# Fitting a minibinder to a Fido domain

How does a small protein cover a greasy surface that has charged side chains all around it? It must bury nonpolar groups snugly while leaving each charge either in water or near a partner. The target posing this problem is a Fido domain-containing protein from Gammaproteobacteria, and the binder is a 93-residue helical miniprotein. Nothing here has been assayed: structures and binding effects alike are model predictions.

Target sequence: MTIHFISAEEIVRFHDRLLQVTPGITGMPDPGRAEALMYRVLNKYEYEGVNDIWLLAAMHLLAIARGHIFNDGNKRTALFITLLFLKRNGIDVAANPAFVEMTVNAAAGRLTLEEIAAQLRA

Starting binder: MADNWFSSGLPKWFGLAYALVIIDEIMEMEDEDEEVKKSKKDGKKLKRRILKYVKDLLESDSSDEESRRRARRQYRRIKRLALKVFRKYEKLQ

Modelled complex:
């Protein structure tokens, strides 16, 4: 039972591809922040015993959407990486237009991890 | 499975960005057999279509009905090729 996490390099790569297909300002205000945020998610699994794949997915979403990794595109990157995380772990979540609104609400601090997880699972 | 990224439930940029990521992964594969070579050829074609589609959207007047019809045709062609590329990629994994 090995959970496959998303690396900081992968997050940056997706963000680069995202900006090829949507407008946005390039750049990372703090180059090490993606790595630090993903380490926090990994530590929840490794040291705090969080094994629920849906909570871990929600942690990816919230960390990236609120983490200010990039000058632009943080919310879109957050949603993409979260779905990629689930897919990498064998879960193909059905496409749901509500996910865009969920991501906006998560970035605004309006949703808990449990609420995000519940919406991804639905 | 692979077509989840082009479903009507997600914005178009999801599928486009995902396709560019998959193309990157295909181009990193070793050219050991004809199926990988074919996938790289399709990947290059797909990338070219995606980037042209985005360029045309940025340069066009969205109020022009002919431009909108052209964009819809381009997107359908991208979607069809992307699904072919995704299915082949999944088999090569």
């Amino acid at each position: 039972m090995t959970i496959h996490f998303i690396s900081a390099e992968e997050i940056v790569r997706f963000h680069d591809r995202l900006l090829q297909v949507t407008p946005g300002i390039t750049g990372m205000p703090d180059p090490g922040r993606a790595e630090a945020l993903m380490y926090r998610v990994l530590n929840k699994y490794e040291y705090e015993g969080v094994n629920d794949i849906w909570l871990l997915a929600a942690m990816h979403l919230l960390a990236i959407a609120r983490g200010h990794i990039f000058n632009d595109g943080n919310k879109r990157t957050a949603l993409f990486i979260t779905l990629l995380f689930l897919k990498r772990n064998g879960i193909d979540v059905a496409a749901n237009p509500a996910f865009v609104e969920m991501t906006v609400n998560a970035a605004a601090g309006r949703l808990t991890l449990e609420e995000i997880a519940a919406q991804l699972r639905a | 499975m692979a077509d989840n990224w082009f479903s009507s439930g997600l914005p178009k940029w999801f599928g486009l960005a995902y396709a560019l990521v998959i193309i990157d992964e295909i181009m990193e594969m070793e050219d050991e057999d004809e199926e990988v070579k074919k996938s790289k050829k399709d990947g290059k074609k797909l990338k070219r279509r995606i980037l042209k589609y985005v360029k045309d959207l940025l340069e066009s007047d969205s109020s022009d009905e002919e431009s909108r019809r052209r964009a819809r045709r381009q997107y359908r062609r991208i979607k069809r090729l992307a699904l072919k590329v995704f299915r082949k990629y999944e088999k090569l994994q």

The binder's opening loop and first helix lie across the target's Leu18, Val21, Phe80 and Leu83, while acidic side chains reach the target's Arg13 and Arg17. Each mutant is made from, and compared with, the current lead, initially this starting design.

## 1. P11L/D24E/E28D

The binder's loop residue Pro11 rests on target Val100, and its first-helix residues Asp24 and Glu28 form salt bridges with target Arg17 and Arg13, respectively. Predicted binding is far weaker for this mutant. No reliable bound structure emerges. Both acids keep their charge, so altered reach or the loss of proline's rigidity may be responsible.

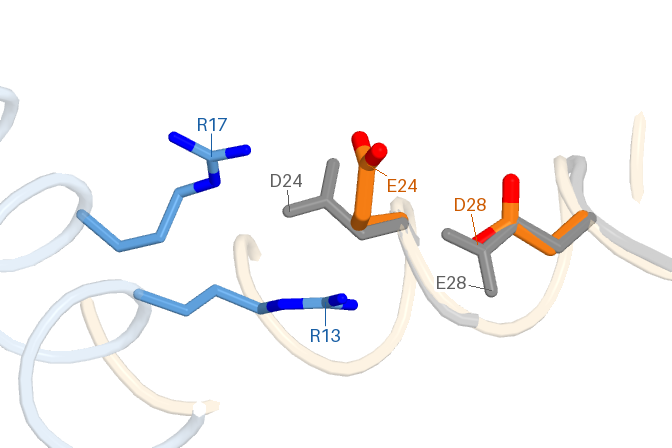
D24E and E28D are overlaid on the earlier pose near target Arg13 and Arg17, with old side chains gray, new ones orange and target residues blue. Throughout, dashed lines are the polar contacts of just the one model drawn; the text goes by what most predictions agree on, which may be fewer bonds.

## 2. A17T/Y18V/D24E

In the binder's first helix, Ala17 grazes target Arg17, Leu18 and Val21, Tyr18 lies against target Phe80, and Asp24 pairs with target Arg17. The mutant ranks far lower and cannot be placed with confidence. Threonine and valine branch near the backbone, which helices tend to disfavor, though the lost ring or longer acid could also matter.

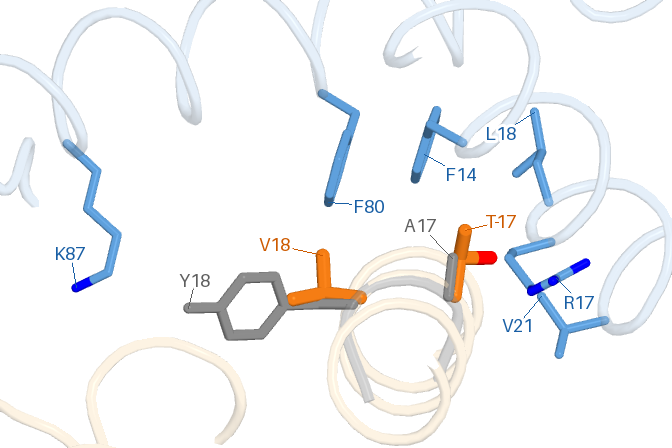
A17T and Y18V are superimposed on the earlier pose beside target Arg17, Leu18, Val21 and Phe80.

## 3. F14Q/V54A

Binder Phe14, in the first helix, nestles among target Leu79, Phe80 and Leu83, while binder Val54, in the second, meets target Val21. Computed binding goes down sharply, leaving the bound arrangement uncertain. Both mutations remove nonpolar surface, and glutamine probably finds little to hydrogen bond with in that oily patch.

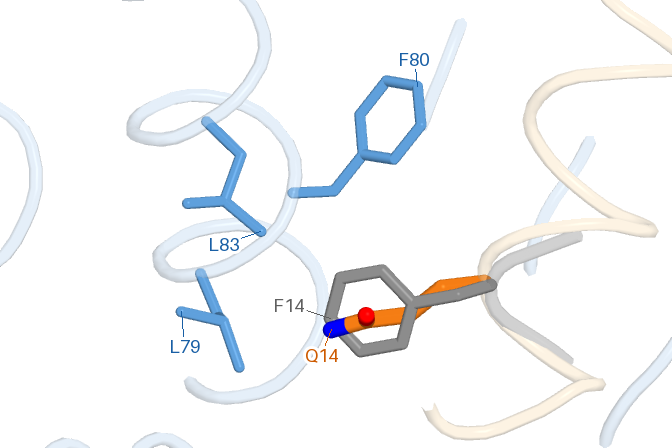
F14Q is laid onto the earlier pose among target Leu79, Phe80 and Leu83.

## 4. L10N/L20P

Leu10 in the binder's loop contacts target Leu83 and Ala95, and Leu20 in its first helix contacts target Arg17 and Gln20. This pair greatly underperforms in silico, with no dependable complex to inspect. Proline lacks a backbone NH and may disrupt the helix, while asparagine makes a hydrophobic contact polar.

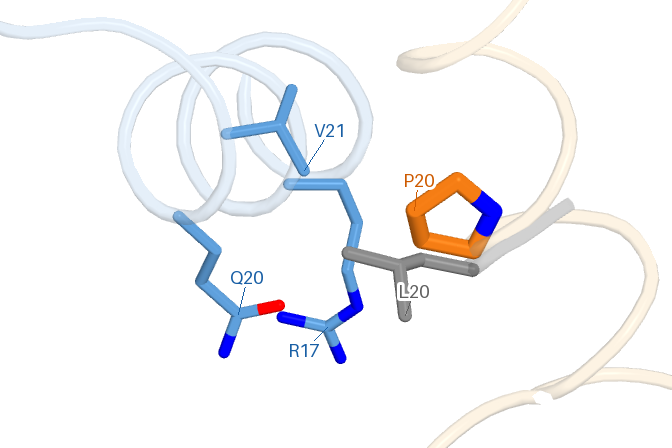
L20P is mapped onto the earlier pose near target Arg17, Gln20 and Val21.

## 5. A17L

Binder Ala17 only brushes target Arg17, Leu18 and Val21. Replacing it with leucine is predicted to boost binding greatly, and this mutant becomes the current lead. Leu17 presses against target Arg17, Leu18 and Phe80, apparently filling space that a methyl group leaves empty. Nearby contacts also adjust: binder Val21 now reaches target Phe80, and binder Lys47 sits close to the similarly charged target Arg17.

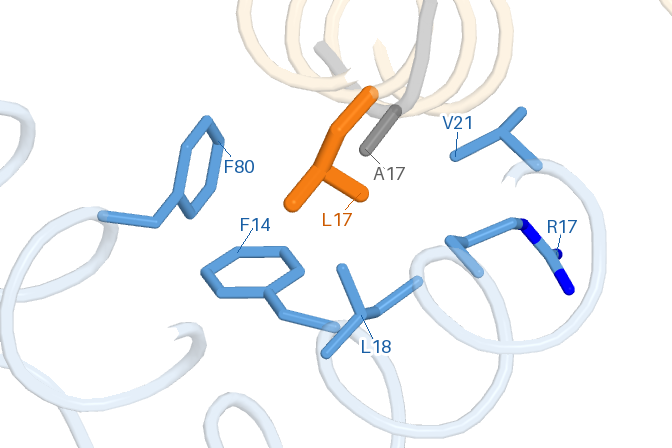
A17L is shown with target Phe14, Arg17, Leu18, Val21 and Phe80.

## 6. W13H

Trp13, early in the binder's first helix, spans target Leu18 and Arg76. With histidine there, the design ranks lower. His13 touches target Val21 and Thr22 instead, and although new contacts form elsewhere, binder Leu16 and Leu20 part from target Val21. The smaller, more polar ring probably cannot cover the same stretch of surface.

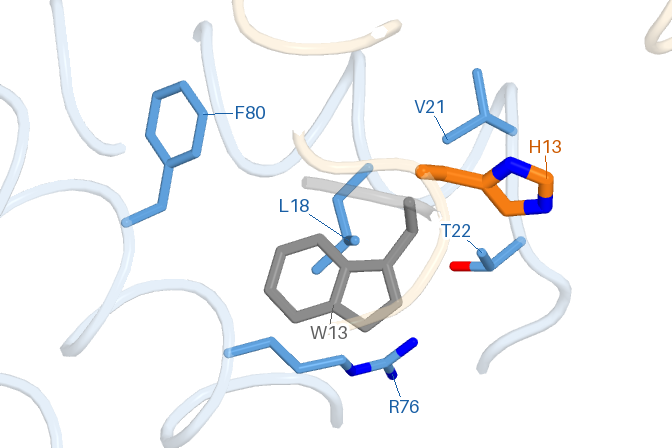
W13H appears beside target Leu18, Val21, Thr22 and Arg76.

## 7. L16F/L17A

Binder Leu16 leans on target Val21, and its helical neighbor Leu17 on target Arg17, Leu18 and Phe80. The combination is predicted to diminish binding severely. Binder Phe16 keeps the same partner, but Ala17 again makes only glancing contact. Given mutant 5, reopening that space is the likeliest cause, although phenylalanine's own effect is unknown.

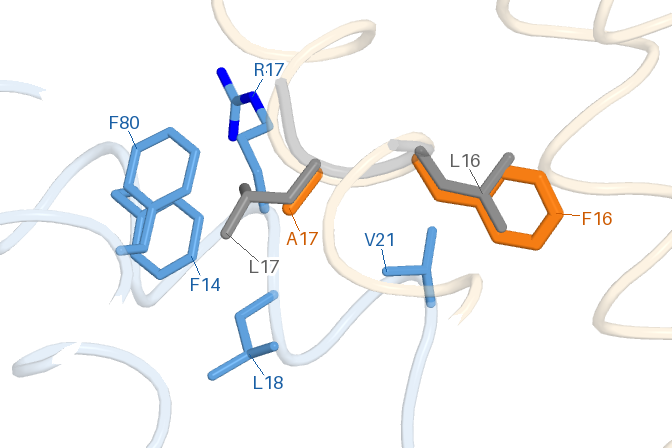
L16F and L17A are drawn with target Arg17, Leu18, Val21 and Phe80.

## 8. L10F/L58R

In the current lead, binder Leu10 touches target Ala95, while Leu58 in the second helix scarcely reaches target Pro23. Predicted binding is stronger, so both mutations are carried forward. Binder Phe10 contacts target Leu83, Ala95 and Phe99, whereas Arg58 only skims target Leu19, Gln20, Thr22 and Pro23. Broader aromatic packing is a plausible explanation, but either mutation could contribute.

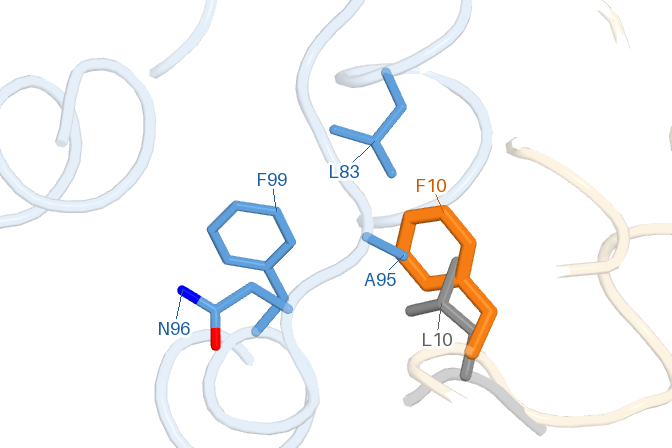
L10F is shown near target Leu83, Ala95, Asn96 and Phe99.

## 9. D24L

Binder Asp24 now forms salt bridges with both Arg13 and Arg17 of the target. Computed binding goes down steeply with leucine, and no trustworthy placement is found. A hydrocarbon cannot pair with arginine's charge, so this single mutation suggests that the acid is an important anchor.

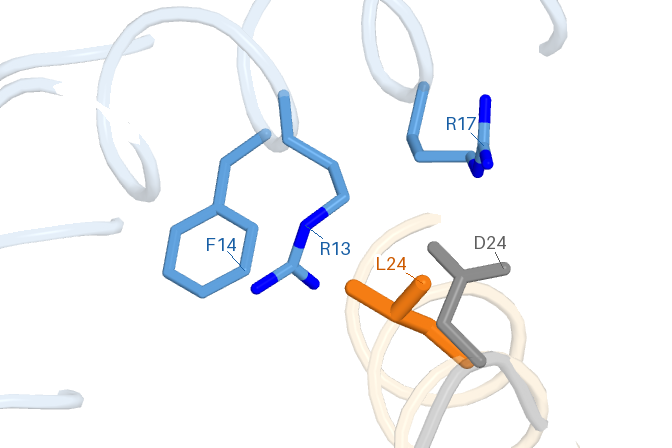
D24L is overlaid on the earlier pose beside target Arg13, Phe14 and Arg17.

## 10. N4Q/F14L/K47E

Asn4 in the binder's loop hydrogen bonds to the backbone of target Val93 and Ala95. Binder Phe14 contacts target Leu79, Phe80 and Leu83, and second-helix Lys47 lies near target Arg17. The triple mutant outperforms the current lead in silico and replaces it.

Gln4 now rests against target Asp92, Leu14 retains target Phe80 and Leu83, and Glu47 forms a salt bridge with target Arg17. Binder Leu51 also meets target Gln20. Turning repulsion into attraction is an appealing explanation, but K47E is not tested alone.

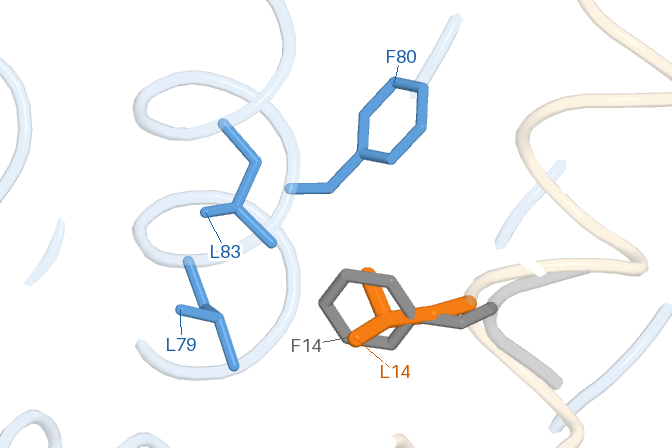
F14L is drawn among target Leu79, Phe80 and Leu83.

## 11. A2G

Ala2, near the binder's amino terminus, has no lasting contact with the target. Predicted binding is essentially unchanged, and the current lead stays. Glycine finds no partner either, as seems reasonable for a position outside the interface.

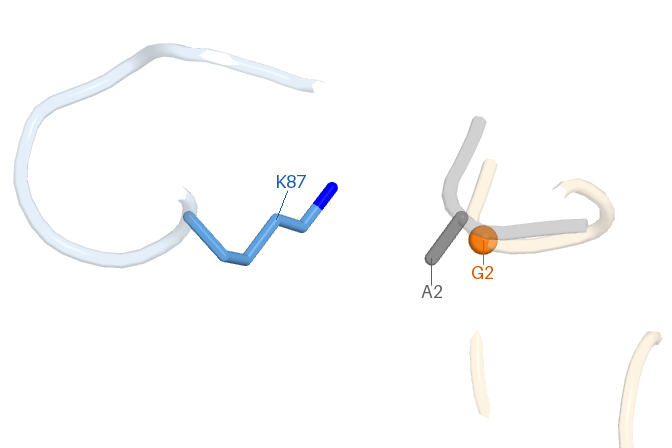
A2G is shown with target Lys87.

## 12. F10L/S67A/R80K

Binder Phe10 touches target Leu83, Ala95 and Phe99, while Ser67 and Arg80 in the binder's third helix make no persistent target contact. The mutant ranks about level and is not kept. Leu10 retains only target Ala95 and the third-helix positions remain unengaged, but binder Arg58 gains hydrogen bonds to the backbone of target Leu19 and Thr22. These may offset the lost packing, or the ring may matter less than mutant 8 suggests.

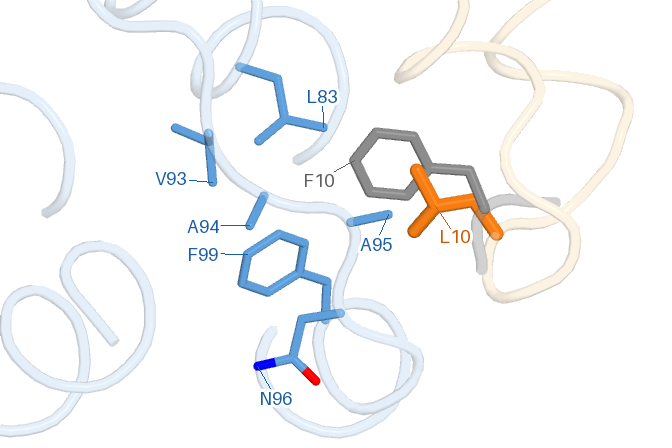
F10L appears near target Leu83, Ala95 and Phe99.

## 13. Q4N

Binder Gln4 lies against target Asp92. Restoring asparagine leaves computed binding about the same, so the current lead keeps glutamine. Asn4 hydrogen bonds to the backbone of target Val93. Either amide seems to serve, which points to F14L, K47E or both as the source of the gain in mutant 10.

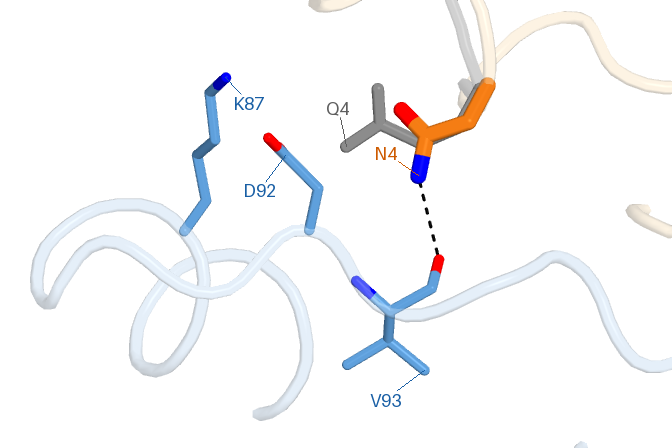
Q4N is drawn with target Lys87, Asp92 and Val93.

## 14. L14D

Binder Leu14 sits against target Phe80 and Leu83. Aspartate here makes predicted binding much weaker. Asp14 still touches target Phe80 and even forms a salt bridge with target Arg76, but the binder shifts: its Phe10 loses target Leu83 and Phe99, and its Pro11 loses target Val100. The new ion pair probably cannot repay the disturbed packing and the cost of stripping water from a carboxylate.

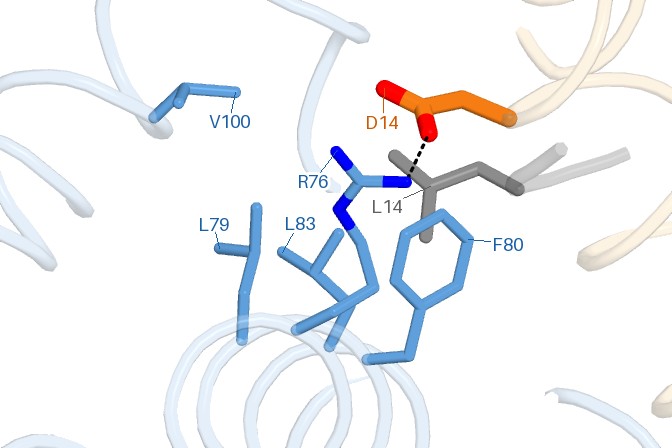
L14D is shown among target Arg76, Leu79, Phe80, Leu83 and Val100.

## 15. W5V/L17V/Y18M

Trp5 in the binder's loop covers target Phe80, Leu83, Leu84 and Lys87. Binder Leu17 contacts target Arg17, Leu18 and Phe80, and binder Tyr18 contacts target Phe80 and Leu84. The mutant underperforms by a wide margin in silico.

Val5 has no stable partner, Val17 touches target Phe14, Arg17, Leu18 and Val21 but misses Phe80, and Met18 keeps only target Phe80. Thinner coverage around that ring may explain the result, though no single mutation can be blamed.

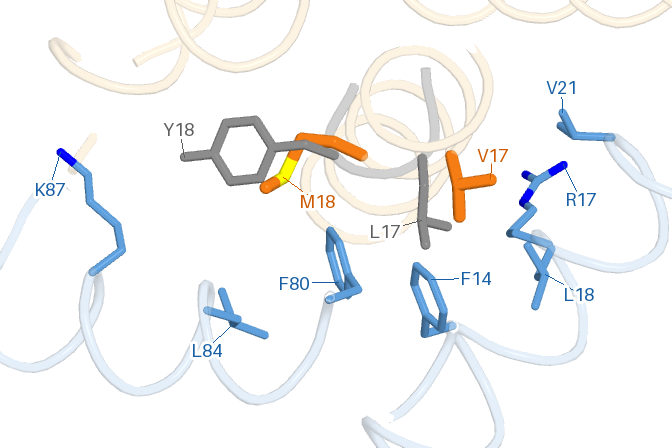
L17V and Y18M appear with target Phe14, Arg17, Leu18, Phe80 and Leu84.

## 16. W5A/S7D

Binder Trp5 lies across target Phe80, Leu83, Leu84 and Lys87, while Ser7 in the same loop hardly reaches target Ala95. Computed binding holds roughly steady, and the current lead is retained. Ala5 loses the tryptophan's contacts, but Asp7 settles against target Ala95 and binder Met1 moves onto target Leu83 and Leu84. The loop may compensate by rearranging, so a residue with extensive contacts is not necessarily indispensable.

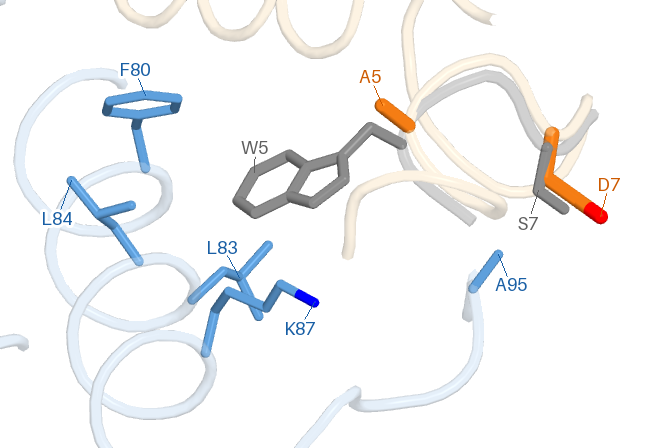
W5A and S7D are shown with target Phe80, Leu83, Leu84, Lys87 and Ala95.

## What the predictions favor

The best design is mutant 10, which carries N4Q/L10F/F14L/A17L/K47E/L58R. It ranks far higher than the start, and its interface is predicted with confidence.

Final binder: MADQWFSSGFPKWLGLLYALVIIDEIMEMEDEDEEVKKSKKDGKKLERRILKYVKDLRESDSSDEESRRRARRQYRRIKRLALKVFRKYEKLQ

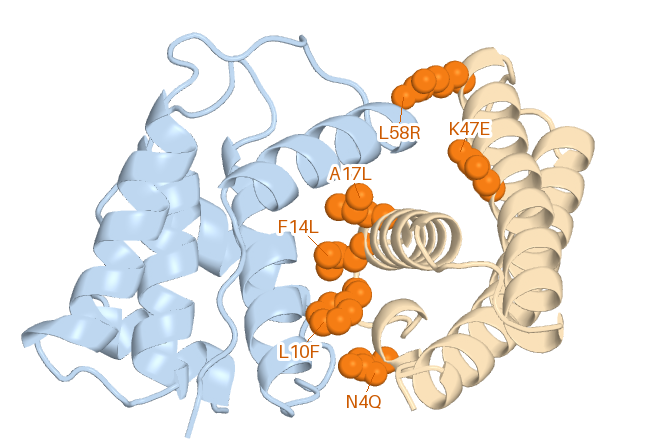
The final complex shows the target in pale blue and the binder in pale orange, with side chains that differ from the start as orange spheres.

The predictions favor a continuous hydrophobic face on the binder's first helix, laid over target Leu18, Phe80 and Leu83. The clearest preference is at binder position 17, where leucine reaches target Phe80 and far outranks alanine. Position 13 favors tryptophan over histidine, and position 14 suits a nonpolar side chain such as leucine or phenylalanine. Binder Tyr18 and Leu20 extend this face, although they are changed only alongside other residues.

Beside that face, target Arg17 favors acidic partners: aspartate at binder position 24 and, less certainly, glutamate at 47. The binder's opening loop is more forgiving, accepting either amide at position 4 and, in the combinations tried, phenylalanine or leucine at 10 and even the loss of Trp5.

The predictions argue against shrinking binder positions 13 or 17, placing an acid at 14, or making position 24 nonpolar. Proline and additional beta-branched residues in the first helix also look risky, though that evidence comes only from combined mutations.